The target was the FMN-binding protein of Brenneria rubrifaciens.

Target sequence: MKKLIPAMLTALTLSFSLSAHSSATAPYKDGTYTGKGQGKEGEIEVSVSIKDGQIVNAEVVKHEDTEALMMGVVDNVVPELIEKQDINDVDAVTGATMSSDGVINAIKQALEQAKN

Starting nanobody, numbered sequentially along the chain: QVQLQESGGGLVQAGGSLRLSCKASGITVDESHMTWYRQAPGKERELVALILIGKSPRTVDSVKGRFTISRDNVQNTVYLEMNNLKPEDTAVYYCNAQEFDDGPEYWGQGTQVTVSS

The two are predicted to dock like this:
Amino acid sequence: MKKLIPAMLTALTLSFSLSAHSSATAPYKDGTYTGKGQGKEGEIEVSVSIKDGQIVNAEVVKHEDTEALMMGVVDNVVPELIEKQDINDVDAVTGATMSSDGVINAIKQALEQAKN
Amino acid sequence: QVQLQESGGGLVQAGGSLRLSCKASGITVDESHMTWYRQAPGKERELVALILIGKSPRTVDSVKGRFTISRDNVQNTVYLEMNNLKPEDTAVYYCNAQEFDDGPEYWGQGTQVTVSS
């Protein structure tokens, strides 16, 4: 009366491992790169960090835009970038498009420097 | 005309709680970036909490875990729930609304919060 569940469904977990290993990510060189973009009130400067060929962080190091809007932009843009690994797949924040575009364009500039 | 009216301030003992309200008219709170600021005597106005259009609520680090911002779209009102209040939270609290980053900001007249030790 025992067994019947091939514990076994461990084999099932192996079939899910198919998910993982995408090396379609852009070939970035490890390091830290700065980029600049035009925000609402002035230039936005970002620092993008690459480790093991992947984007692991981005942060705004200088800006003159509205602090509340910039906080919300960073809170949404940076996690999306890290998840998708492609800045072209990251969306601007509704109603904060000038600050969003400034951050996104600064990240694009930094990533151009990081390309192999 | 756009109007924001804050209420719910007052005198409270340290460790206490208050809920501030910002009643809006002339705009809708779910189609605006809604922000709470505060200004203590002799200090610059500072950001406290925000909820951007279509985004999750956020508070600044100095009040994280103690303050919560929320919206009630039926009442067209934004709240600031303030818990575990400290004397350094004493300030005039202002509600702010903005629909677009190149558009006007709207401000309420403020509500006083005083936290006694």

All structures and outcomes here were computed, not measured in an assay.

Note on aspartate in place of the binder's Thr28: predicted binding stayed about level. Neither residue made steady contact with the target from this CDR1 position, and the change was dropped.

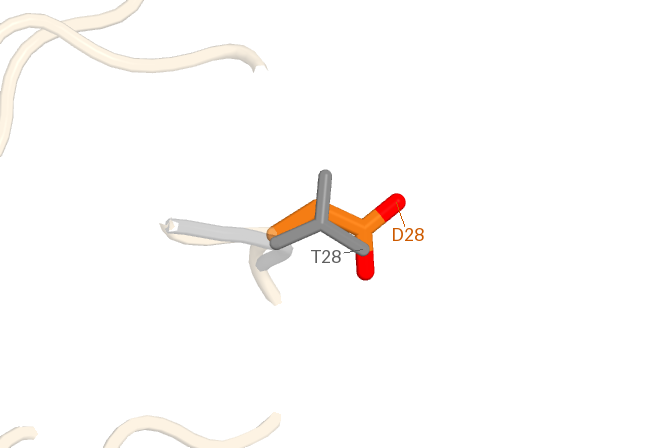
Aspartate in place of Thr28, with the old side chain gray and the new orange; target residues, blue in close-ups, are too distant to appear. Throughout, dashed lines are the polar contacts of just the one model drawn; some don't hold up in repeat predictions, and the text doesn't count them.

After serine in place of Thr35 and proline in place of Arg58, the binder was predicted to bind more loosely. Position 35 only grazed the target's Ala68 either way. In CDR2, Arg58 had lain against the target's Met71 and formed a salt bridge with its Asp75. Proline merely touched Asp75, so the lost charge pair was a plausible cause.

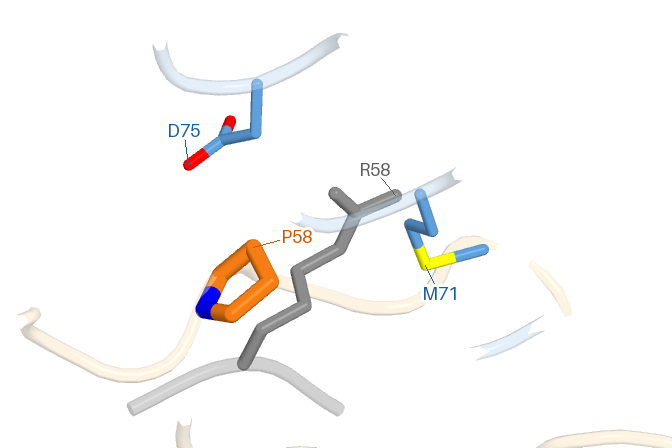
Proline in place of Arg58, with the target's Met71 and Asp75.

The binder with phenylalanine in place of His33 and asparagine in place of Asp101 was predicted to underperform the starting design by far. His33, in CDR1, had hydrogen-bonded to the target backbone at Thr94 and Gly95, which phenylalanine's ring cannot do. Asp101, in CDR3, had bonded to the backbone of the target's Thr97, Met98 and Ser99, whereas asparagine only brushed Gly95 and Thr97. Either loss could have mattered.

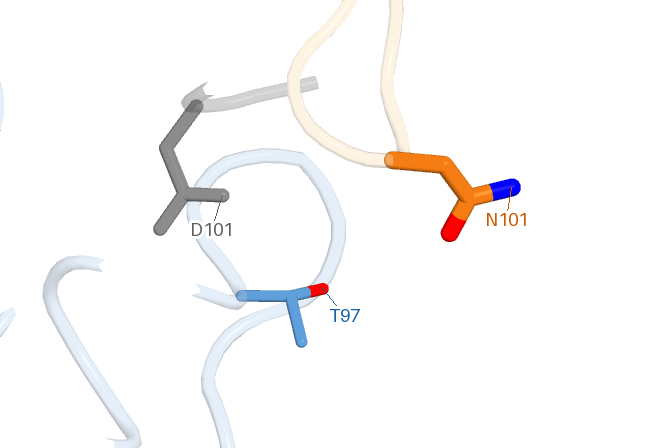
Asparagine in place of Asp101 near the target's Thr97, with the old binder laid onto the new pose.

All told, the mutant with glutamate in place of Ile53 and lysine in place of Arg58 was computed to bind far more weakly. Glutamate in CDR2 lost most of isoleucine's packing against the target's Thr94. Lysine, though still positive, kept neither the salt bridge to the target's Asp75 nor the contact with its Met71.

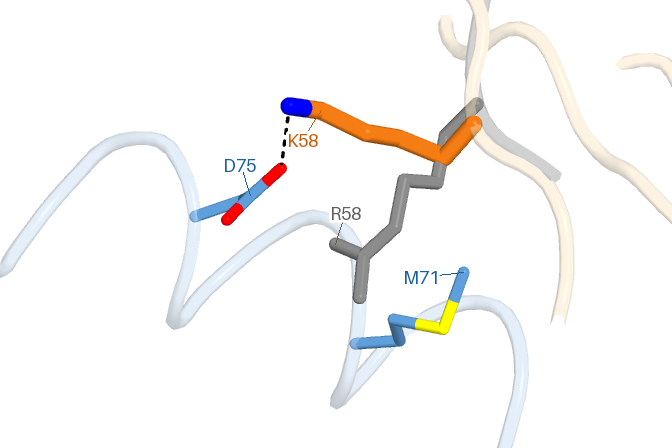
Lysine in place of Arg58, with the target's Met71 and Asp75.

For glutamate in place of Asp101, the predicted binding verdict was favorable. The longer acid kept the backbone hydrogen bonds to the target's Thr97 through Ser99, added one to the Ser99 side chain, and packed against Lys40, Leu69 and Ser99. Its reach apparently suited this helix start, where backbone NH groups welcome a negative charge, despite the target's Asp65 nearby. This became the best design so far.

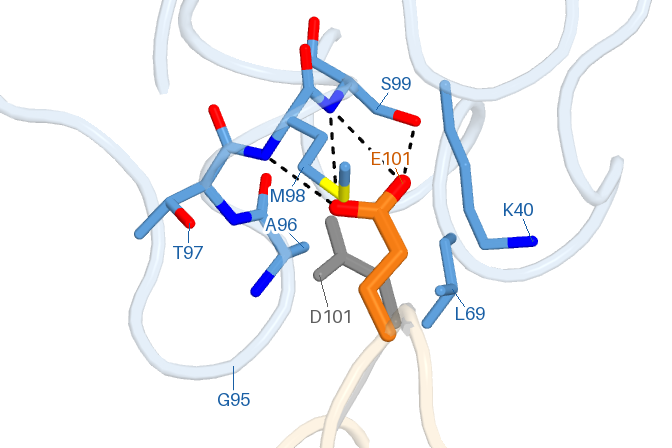
Glutamate in place of Asp101 by the target's Lys40, Leu69 and Gly95 through Ser99, with the old binder laid onto the new pose.

Note on tryptophan in place of His33 and aspartate in place of Phe100: predicted binding fell sharply. Tryptophan touched the target's Leu69 and Ala96 but lost histidine's hydrogen bond to Gly95. Aspartate in CDR3 rested against Gly95, which phenylalanine had only skimmed. The large indole may have fitted poorly, though it was not tested alone.

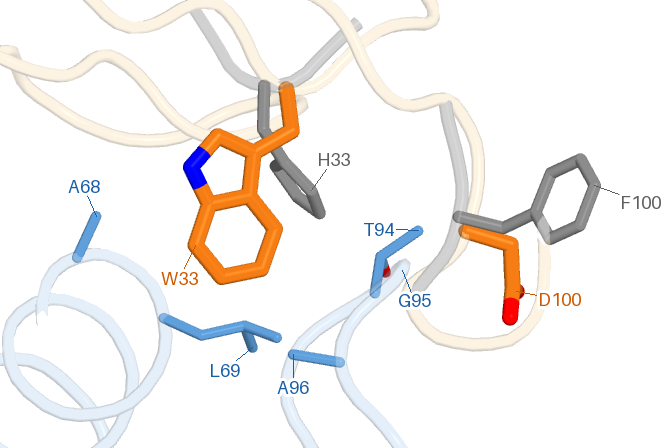
Tryptophan in place of His33 and aspartate in place of Phe100, with the target's Ala68, Leu69 and Thr94 through Ala96.

After aspartate in place of Phe100 and glycine in place of Asp102, the binder was predicted to bind tighter. Position 100 still just grazed the target's Gly95, while glycine traded packing on the target's Met98 for faint contact with Lys40 and Met98. The contacts did not explain the gain. Both changes joined Glu101 in the best design so far.

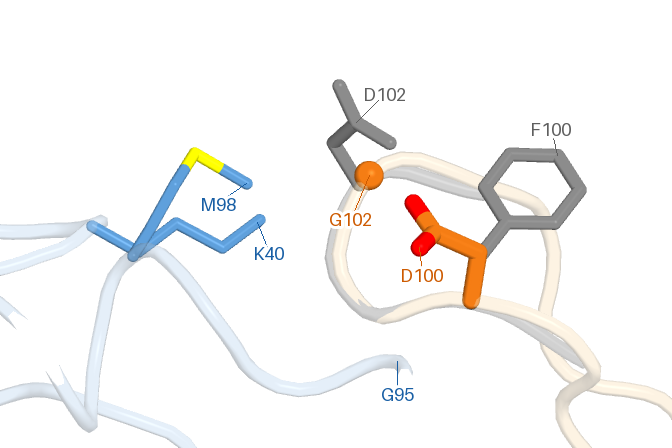
Aspartate in place of Phe100 and glycine in place of Asp102, with the target's Lys40, Gly95 and Met98.

The binder with serine in place of both Thr35 and Arg58 fell short of the best design so far in predicted binding. Ser35 again hardly reached the target. Ser58 hydrogen-bonded to the target's Asp75, but a short neutral side chain seemed a poor substitute for arginine's salt bridge and packing on Met71.

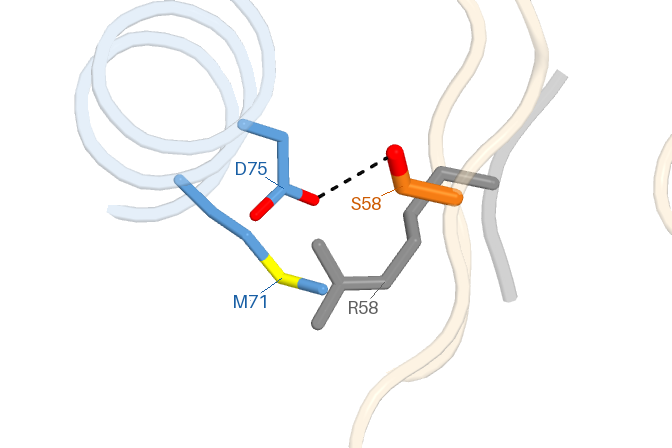
Serine in place of Arg58, with the target's Met71 and Asp75.

All told, tryptophan in place of His33 with alanine in place of Ser56 gave much weaker predicted binding. Position 56 had no stable target contact before or after. Tryptophan packed only against the target's Leu69 and lost the bonds to Thr94 and Gly95, again suggesting a poor fit in these surroundings.

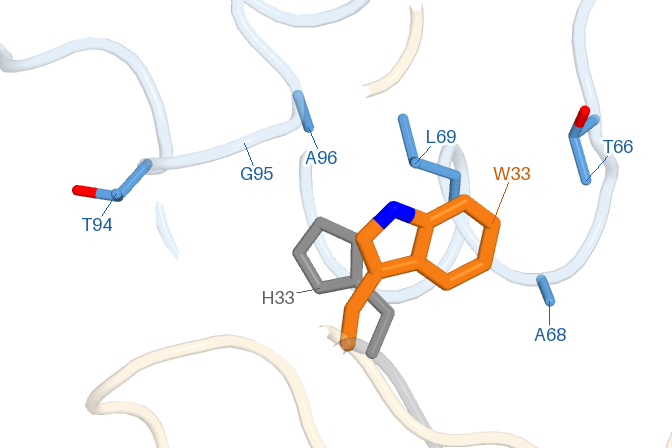
Tryptophan in place of His33, with the target's Thr66, Ala68, Leu69 and Thr94 through Ala96.

Looking at tryptophan in place of Leu50 and aspartate in place of Lys55, both in CDR2, the computed verdict was unfavorable. Tryptophan kept the contact with the target's Met71 and added Ala68, but the binder's Arg58 came off Met71. Aspartate hydrogen-bonded to the target's Asn76 while giving up lysine's packing on Asn76 and Val93. New contacts apparently did not repay those losses.

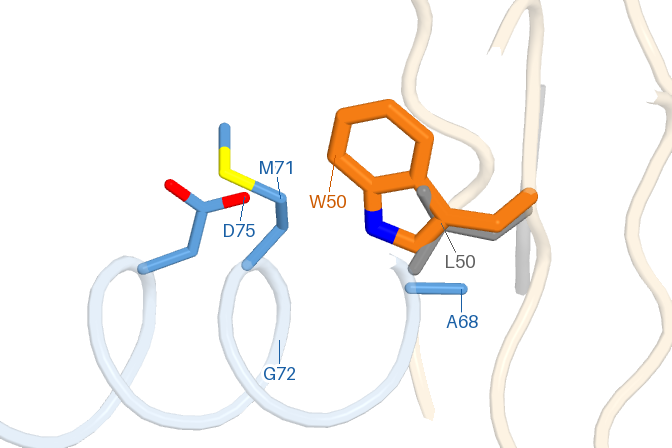
Tryptophan in place of Leu50, with the target's Ala68, Met71, Gly72 and Asp75.

Note on threonine in place of Leu52 and leucine in place of Lys55: modelled binding went down. Leu52, in CDR2, had touched the target's Leu69 and Gly72, and threonine reached only Gly72. Leu55 retained lysine's contacts and added Gly72, but lacked its charge. Neither change could be singled out.

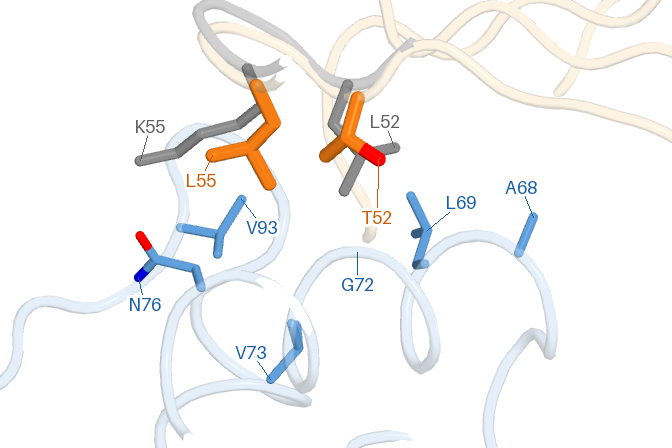
Threonine in place of Leu52 and leucine in place of Lys55, with the target's Ala68, Leu69, Gly72, Val73, Asn76 and Val93.

After proline in place of Glu101, the binder was expected to bind far more loosely, and no reliable pose emerged. Proline has neither a carboxylate nor a backbone NH, so it probably could not sustain glutamate's hydrogen bonds to the target's Gly95, Met98 and Ser99.

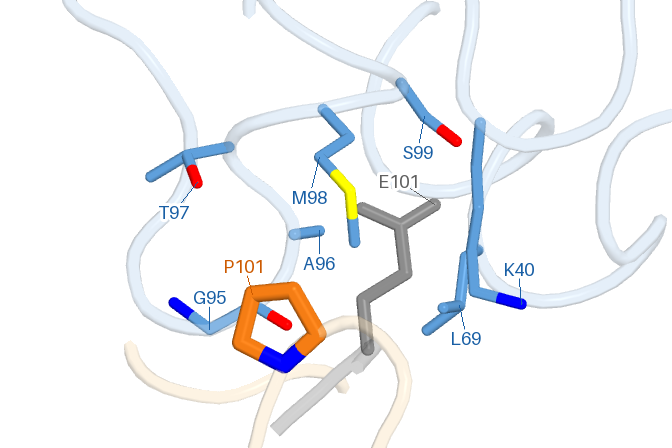
Proline in place of Glu101, laid onto the earlier design's pose by the target's Lys40, Leu69 and Gly95 through Ser99.

The binder with asparagine in place of Leu52 and lysine in place of Ile53 was predicted to trail the best design so far by a wide margin. Asparagine exchanged packing for hydrogen bonds to the target backbone at Ala68 and Gly72, and lysine scarcely met Thr94. Polar groups may have been poorly suited to these packing sites.

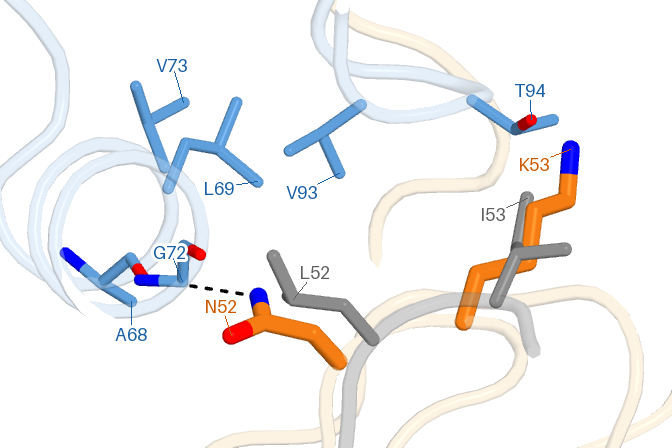
Asparagine in place of Leu52 and lysine in place of Ile53, with the target's Ala68, Leu69, Gly72, Val73, Val93 and Thr94.

All told, the mutant with tyrosine in place of Lys55 was expected to bind more weakly. Both residues lay against the target's Asn76 and Val93, so the contacts offered no explanation. Lysine's charge or flexibility may have helped, consistent with the aspartate and leucine mutants.

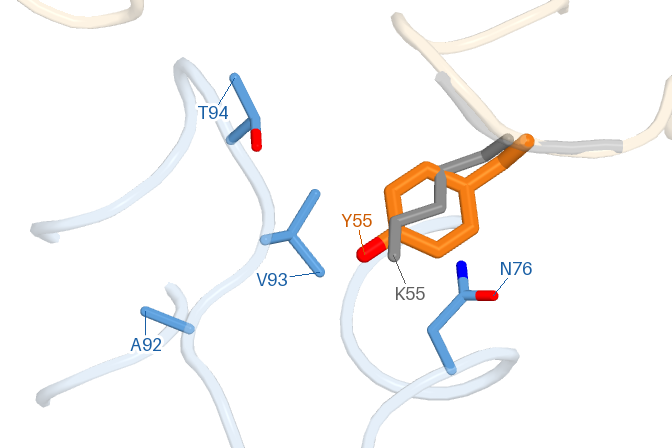
Tyrosine in place of Lys55, with the target's Asn76 and Ala92 through Thr94.

For arginine in place of Glu101, the predicted verdict was strongly unfavorable, and the binder's placement was uncertain. A bulky positive group probably suited neither the backbone NH groups around the target's Met98 nor its neighboring Lys40.

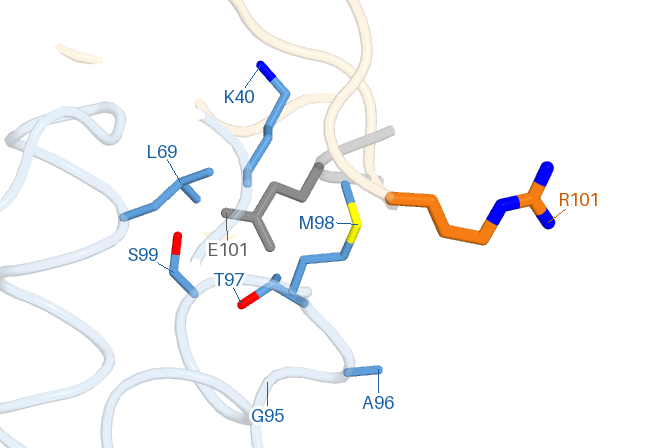
Arginine in place of Glu101, with the target's Lys40, Leu69 and Gly95 through Ser99.

Note on tryptophan in place of His33 and alanine in place of Leu52: predicted binding went up. Tryptophan now spread across the target's Leu69, Gly72, Val93, Gly95 and Ala96 and hydrogen-bonded to the Thr94 backbone. Alanine withdrew from Leu69 and Gly72 and only brushed Val93. Since tryptophan had fared badly alongside Leu52, the smaller neighbor probably made room for it. The pair was carried into the best design so far.

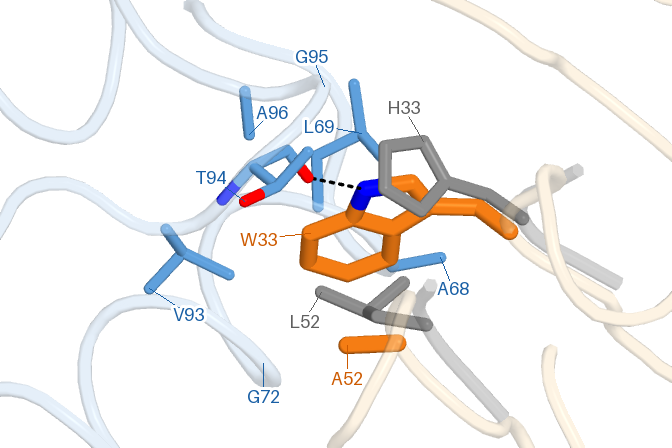
Tryptophan in place of His33 and alanine in place of Leu52, with the target's Ala68, Leu69, Gly72 and Val93 through Ala96.

After histidine in place of Trp33 and phenylalanine in place of Asp100, the binder was predicted to bind much more loosely. Histidine regained its bond to the target's Gly95 but left Gly72, Val93 and Ala96, while position 100 remained marginal. With Ala52 still present, the smaller ring may have left a gap.

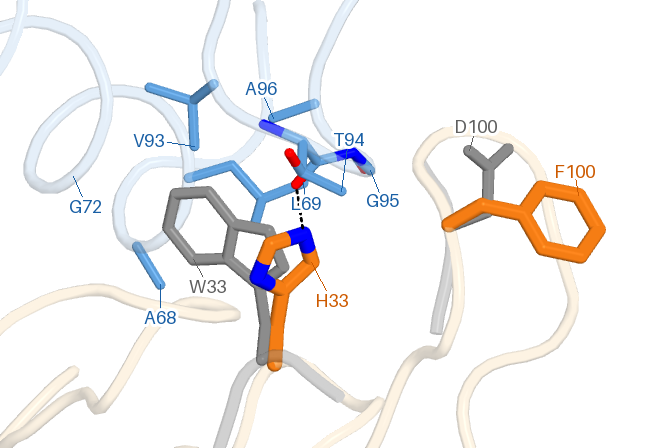
Histidine in place of Trp33 and phenylalanine in place of Asp100, with the target's Ala68, Leu69, Gly72 and Val93 through Ala96.

The binder with asparagine in place of Ile53 underperformed the best design so far in the predictions. Contact with the target's Thr94 vanished, and the binder's Val60 slipped off the target's Met71. This lone change suggested that isoleucine's nonpolar packing helped seat CDR2.

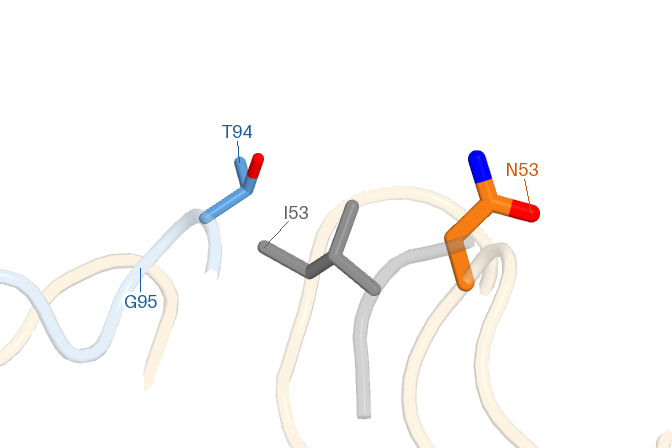
Asparagine in place of Ile53, with the target's Thr94 and Gly95.

All told, phenylalanine in place of Ile53 with histidine in place of Arg58 left predicted binding far weaker. Phenylalanine still packed against the target's Thr94. Histidine kept contact with Met71 and Asp75, but a hydrogen bond replaced the salt bridge. That loss, a poorer fit at 53, or both may have been responsible.

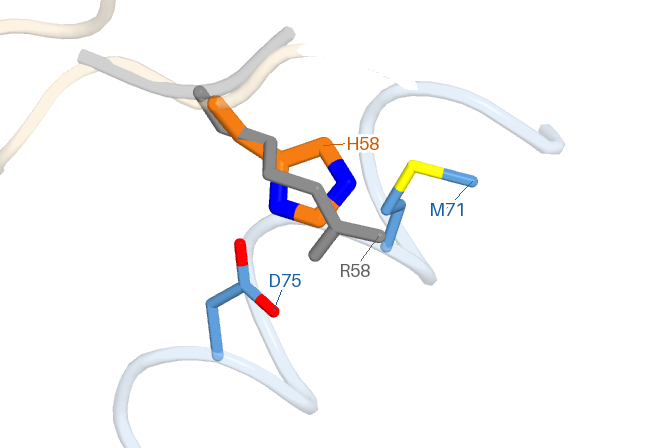
Histidine in place of Arg58, with the target's Met71 and Asp75.

The overall best design carried Trp33, Ala52, Asp100, Glu101 and Gly102. It had a confidently modelled interface and was predicted to bind far better than the start.

Final sequence: QVQLQESGGGLVQAGGSLRLSCKASGITVDESWMTWYRQAPGKERELVALIAIGKSPRTVDSVKGRFTISRDNVQNTVYLEMNNLKPEDTAVYYCNAQEDEGGPEYWGQGTQVTVSS

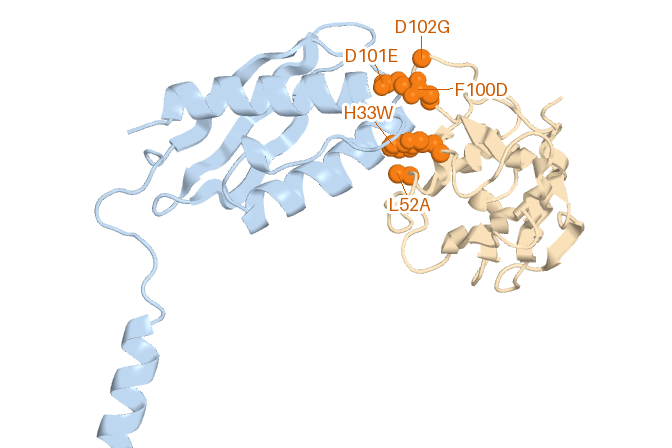
The final complex, with the target pale blue, the binder pale orange and the side chains that differ from the start as orange spheres.

Against this target, the predictions favored an acid at binder position 101, preferably glutamate, to meet the target backbone around Met98 and Ser99. They favored tryptophan at 33 across the target's Leu69, Gly72 and Val93 through Ala96, but only when paired with a small alanine at 52. Arginine at 58 supplied the salt bridge to the target's Asp75, and every mutant replacing it fared worse, though each carried a second change. The binder's Ile53 was preferred against the target's Thr94, and its Lys55 against Asn76 and Val93, while its Leu47, Leu50 and Val60 gave nonpolar cover to the target's Met71. Asp100 and Gly102 were favored as a pair, for unclear reasons. The predictions argued against proline or arginine at 101, polar residues at 53, loss of the positive charge at 55, and tryptophan at 33 beside a leucine at 52.